Engineer: This site on the bacterial molecular chaperone GroEL mixes charged side chains with exposed hydrophobic ones across helices and loops. A binder has to cover the greasy parts without leaving polar groups buried and unpaired.

The target sequence is: MQAARQLRFENLTEIQARTEEIKYYLAEAIKAEKTGKKVEMKKTEEYVIPKELEAKFEEMPQLESSFYKLTPGRQHQYIYHIGQAKRSETRQKRVEKYINQILEGKGMHDK

The starting nanobody is: EVQLVESGGGLVQAGGSLRLSCVASGITIDGRLMAWYRQPPGNERDWVATIRKSGTAYADSVKGRFTVSRDNAKNTLYLQMNSLEPEDTATYYCWDYGSGIWGQGTLVTVSS

How do they meet?

Analyst: None of these nanobodies has been made or assayed, so the structures and binding outcomes are all predictions. Numbering runs sequentially along each chain rather than by an antibody scheme, and residues are the binder's unless I assign them to the target.

In CDR1, R32 hydrogen-bonds to target T44 and L33 rests on target I49. In CDR2, R52 forms salt bridges with target E54 and E64, while T50 and A57 join framework W47 around target Y68. In CDR3, W95 lies against target P72, and Y97 against target Q75, H76 and I79.

Engineer: What does L33V/W95Q do?

Analyst: Predicted affinity is lower, so the starting design remains the current lead. The variant has no reliable pose. Shortening L33 and replacing the W95 ring may remove cover from target I49 and P72, but the two effects cannot be separated.

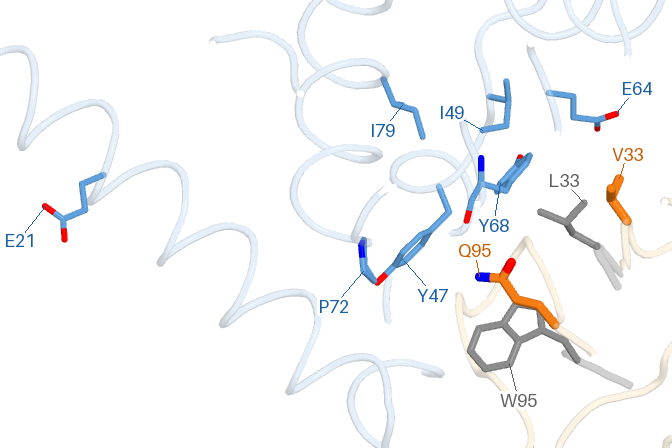
L33V/W95Q near target I49 and P72, with old side chains gray, new ones orange and target residues blue. Each close-up shows one of several predicted models, with close polar atoms joined by dashes; the description keeps to bonds found in a majority of the models.

Engineer: And R32L/Y97L?

Analyst: That is a large predicted gain, and it becomes the current lead. L32 gives up the hydrogen bond to target T44. L97 keeps contact with target I79 and bonds through its backbone to target H76. As the pose shifts, G98 forms a backbone-to-backbone hydrogen bond with target Y47, and S54 switches from target E54 to E58. The smaller leucine may let CDR3 settle against the target loop, though either mutation could be responsible.

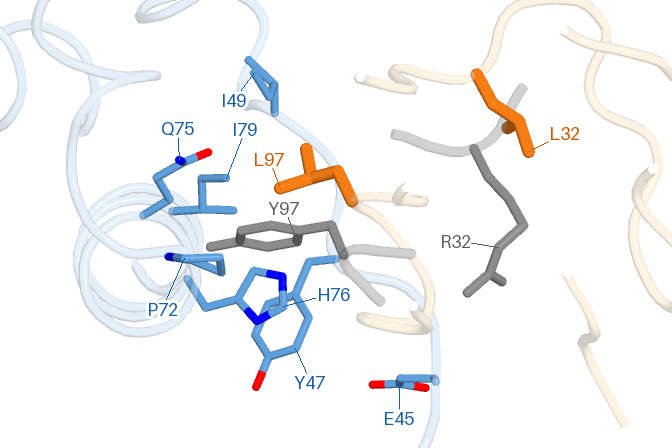
R32L/Y97L with target Y47, H76 and I79.

Engineer: What about S54R/Y58L?

Analyst: It is predicted to bind more weakly. R54 loses serine's hydrogen bond to target E58 and only grazes target E54, while L58 loses a faint contact with target S65. The G98 backbone bond also goes. A positive charge near glutamates does not guarantee a salt bridge.

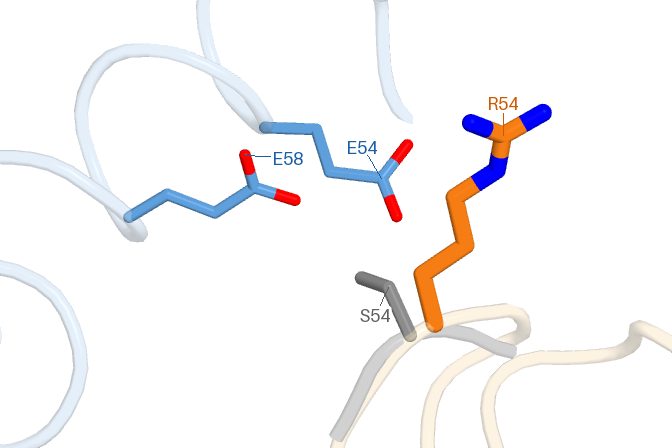
S54R beside target E54 and E58.

Engineer: How does L33P/A57F fare?

Analyst: It is far less likely to bind, by the model. In the current lead, L33 touches target I49 and Y68, and A57 touches target E64 and Y68. The variant cannot be placed with confidence, so contacts offer no explanation.

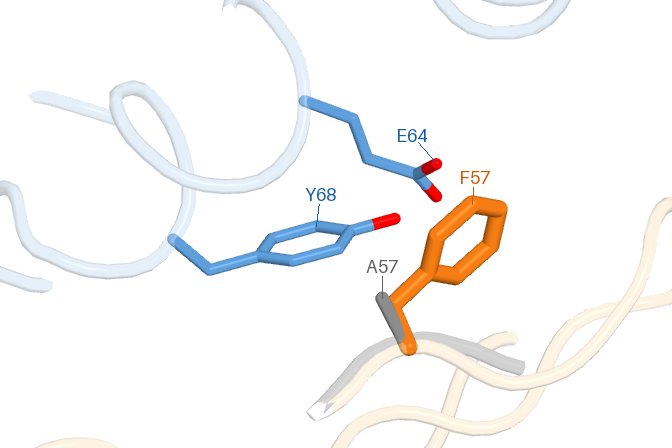
A57F overlaid on the earlier pose, near target E64 and Y68.

Engineer: And L33Q/L97F/S99A?

Analyst: A large predicted loss, with no dependable pose. Glutamine puts a polar group where leucine covers target I49 and Y68, and phenylalanine adds bulk near target I79. Either might hurt, whereas S99 has no stable contact to lose.

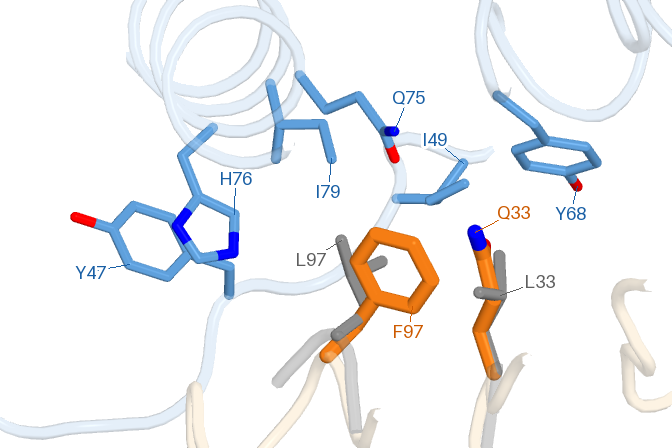
L33Q/L97F overlaid on the earlier pose, near target I49, Y68 and I79.

Engineer: What comes of T50W/R52H/Y58Q?

Analyst: Predicted affinity is much lower, and the pose is uncertain. Histidine, shorter and mostly neutral, probably cannot replace R52's salt bridges to target E54, E58 and E64. Tryptophan may also crowd target Y68, where T50 sits.

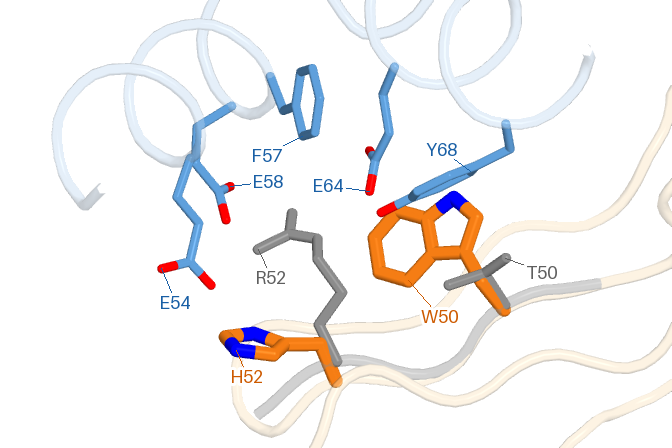
T50W/R52H overlaid on the earlier pose, near target E54, E58, E64 and Y68.

Engineer: Take S54K/G98D/G100S.

Analyst: That step is predicted to be very harmful. S100 gains a hydrogen bond to target H76, but K54 loses the one to target E58, and D98 loses the backbone pairing with target Y47. Glycine may allow a loop shape that aspartate disfavors.

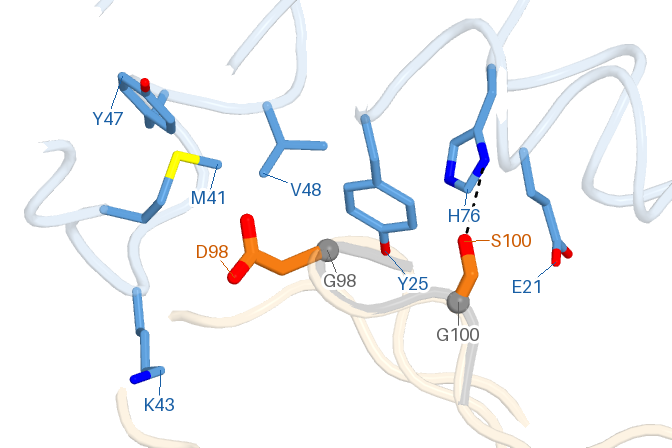
G98D/G100S near target Y47 and H76, with the old binder overlaid on the new pose.

Engineer: What about I29V/L97F?

Analyst: It is predicted to bind more weakly. Position 29 stays off the interface. F97 lies against target Q75, H76 and I79, yet the pose moves and the bonds from S54 and G98 disappear. The ring's extra packing may cost better contacts elsewhere.

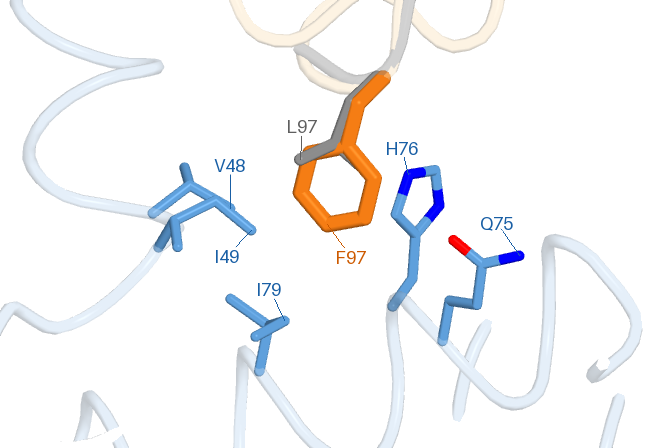
L97F near target Q75, H76 and I79, with the old binder overlaid on the new pose.

Engineer: And T50L/L97N/S99E?

Analyst: The predicted loss is large, and no clear pose emerges. Asparagine is plausibly a poor substitute for leucine against target I79, but the larger residue beside target Y68 or the new charge in CDR3 could also contribute.

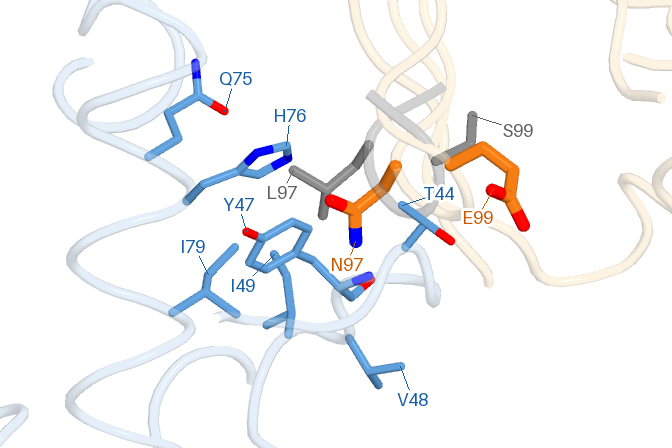
L97N/S99E overlaid on the earlier pose, near target T44, H76 and I79.

Engineer: How about L33P/G55S/A57F?

Analyst: Predicted affinity is higher, making this the current lead. P33 keeps contact with target I49, and F57 spreads over target E64, S65 and Y68. In the shifted pose, framework Y37 gains packing against target P72 and W95 against target Q75, although the hydrogen bonds from Y37 to target Y68 and S54 to target E58 go.

Only G55S separates this from the unfavorable L33P/A57F, so serine makes the difference in this background. It has no stable target contact and may act through the shape of CDR2.

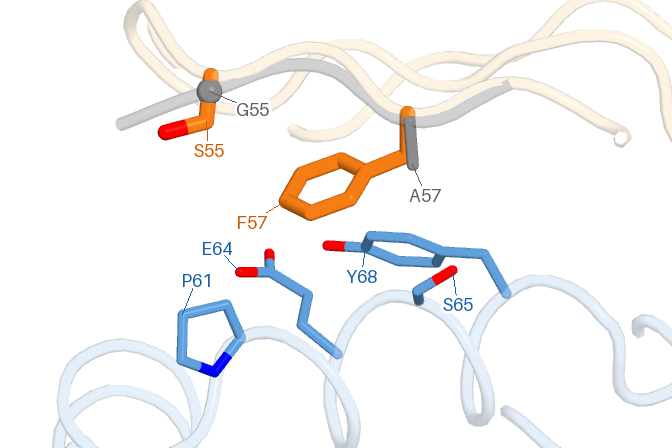
G55S/A57F with target E64, S65 and Y68, the old binder overlaid on the new pose.

Engineer: What does L32K/G100Y do?

Analyst: It is predicted to bind much more weakly. Position 32 still has no steady partner. Where glycine only brushes target H76, Y100 contacts target P72, G73 and H76 and hydrogen-bonds to the target G73 backbone. The pose shifts, but these added contacts do not explain the loss.

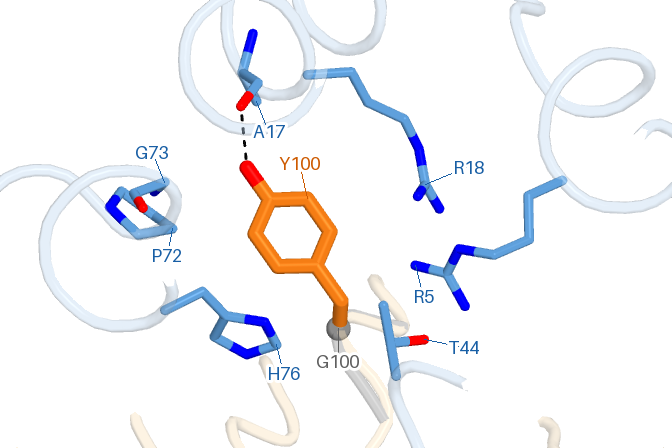
G100Y near target P72, G73 and H76, with the old binder overlaid on the new pose.

Engineer: And G26N/G100F?

Analyst: Another large predicted loss. N26 grazes target M41, and F100 meets target Y25, P72, G73 and H76. Meanwhile G98 loses target Y47, W95 loses target Q75 and F57 loses target S65. A ring at position 100 may push the binder out of its favored seat.

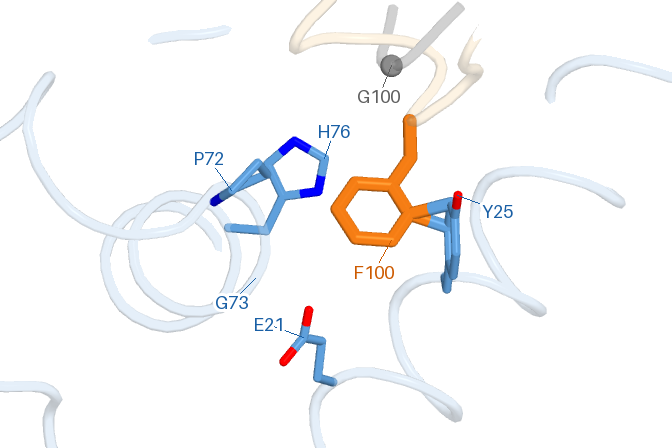
G100F with target Y25, P72, G73 and H76.

Engineer: What about P33W/R52N/G100Y?

Analyst: By the model, it is far less likely to bind, and its placement is unreliable. Asparagine cannot reproduce R52's salt bridges to target E54 and E64. New rings near target I49 and H76 may add crowding.

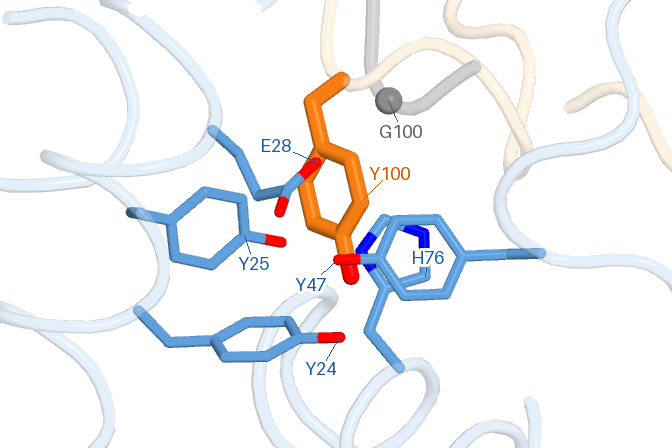
G100Y overlaid on the earlier pose, near target Y25, Y47 and H76.

Engineer: How does P33A/K53R/F57Y compare?

Analyst: It is predicted to be harmless but no better, so the current lead stays. R53 gains a salt bridge to target E54, and Y57 keeps the ring contacts while hydrogen-bonding to target E64. A33 only skims target I49 and Y68. Lost packing may offset the polar gains, or those bonds may add little in competition with water.

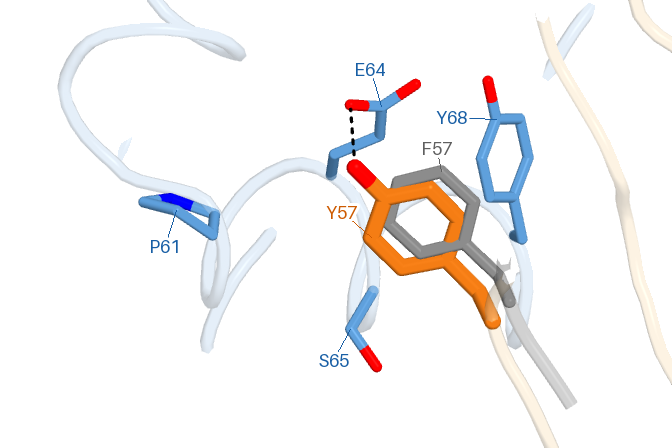
F57Y with target E64, S65 and Y68.

Engineer: And F57A/L97F?

Analyst: Predicted affinity is far lower, with no trustworthy pose. Alanine removes the ring covering target E64, S65 and Y68, while phenylalanine enlarges the side chain at target H76. Both may contribute.

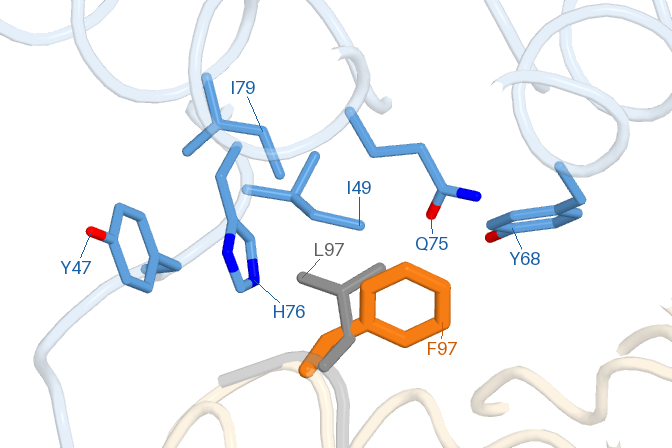
L97F overlaid on the earlier pose, near target Q75, H76 and I79.

Engineer: What happens with G26N/L97Y?

Analyst: It is predicted to be very harmful, and the pose is unresolved. G26 has no lasting contact, while L97 sits against target H76. That points toward the tyrosine's bulk, although G26N appears in another unfavorable variant and cannot be cleared.

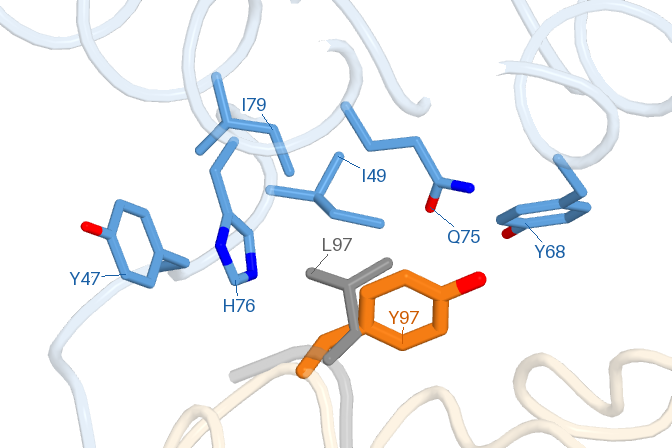
L97Y overlaid on the earlier pose, near target Y47, H76 and I79.

Engineer: Take L32I/W95L/I101M.

Analyst: That brings a large predicted loss, without a credible pose. Of the original residues, only W95 steadily touches the target, spanning its P72, Q75 and H76. Leucine probably cannot cover that surface as the broad indole ring does.

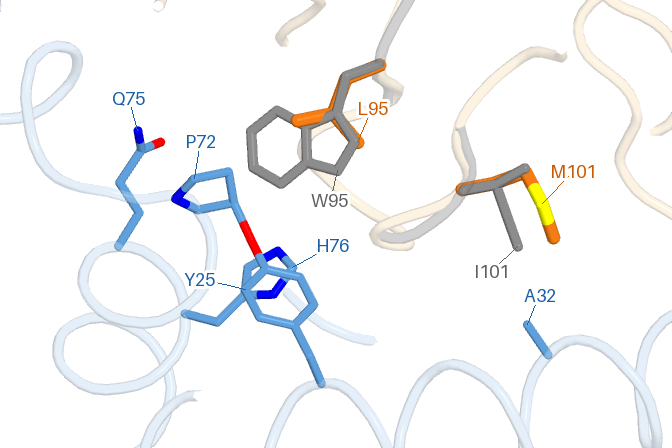
W95L/I101M overlaid on the earlier pose, near target P72, Q75 and H76.

Engineer: And I27H/L97N/S99D?

Analyst: It is predicted to bind far more weakly and cannot be placed reliably. I27 has no stable contact. N97 may forfeit leucine's packing against target H76, and D99 could be repelled by target E46, which serine lightly touches.

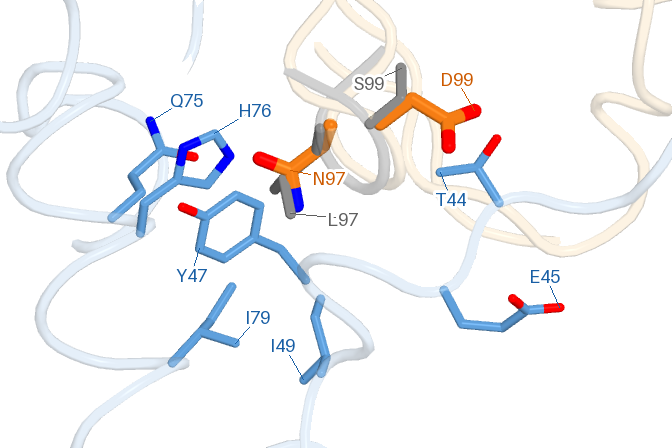
L97N/S99D overlaid on the earlier pose, near target T44, E45 and H76.

Engineer: What about G26E/P33L?

Analyst: Predicted affinity is lower. E26 finds no steady partner. L33 reaches target Y68 as well as I49, but the pose shifts and W95 loses target Q75. Proline may suit this arrangement better, though the glutamate could also matter.

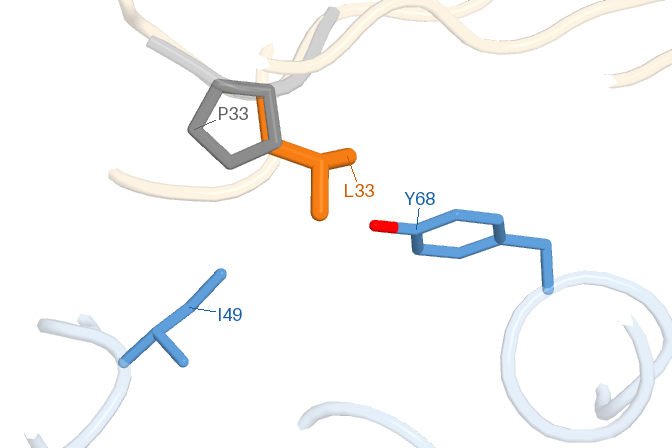
P33L near target I49 and Y68, with the old binder overlaid on the new pose.

Engineer: Which design comes out best overall?

Analyst: The one carrying R32L/L33P/G55S/A57F/Y97L, a large predicted gain over the start with a confidently modelled interface.

Its sequence is: EVQLVESGGGLVQAGGSLRLSCVASGITIDGLPMAWYRQPPGNERDWVATIRKSSTFYADSVKGRFTVSRDNAKNTLYLQMNSLEPEDTATYYCWDLGSGIWGQGTLVTVSS

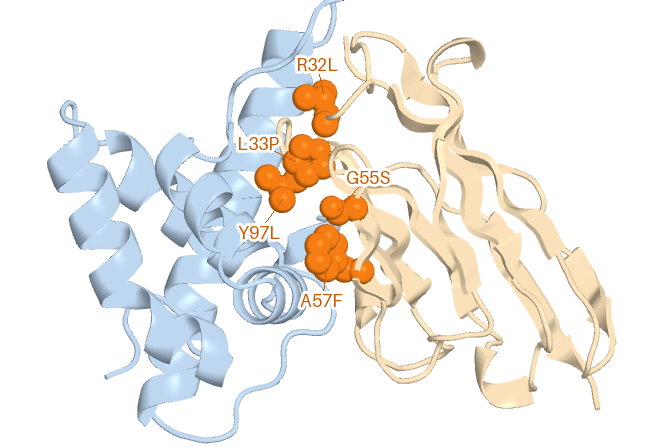
The final complex, with the target pale blue, the binder pale orange and side chains that differ from the start as orange spheres.

Engineer: So what does this target want from a binder?

Analyst: The predictions favor arginine at 52, pairing with target E54 and E64, and aromatic cover on two patches. W47 and a phenylalanine or tyrosine at 57 join the small T50 around target Y68, while Y37, W95 and W102 gather at target P72. They also favor leucine at 97 against target H76, glycine at 98 for the backbone bond to target Y47, and glycine at 100. Proline at 33 suits target I49, but the P33 and F57 pairing is favored with serine at 55 and disfavored with glycine there.

Variants with rings at 97 or 100, asparagine at 97, or replacements for R52 or W95 fare worse, although those mutations come with others, so individual blame is inferred. Above all, the predictions argue against adding local contacts at the expense of those that seat the rest of the binder.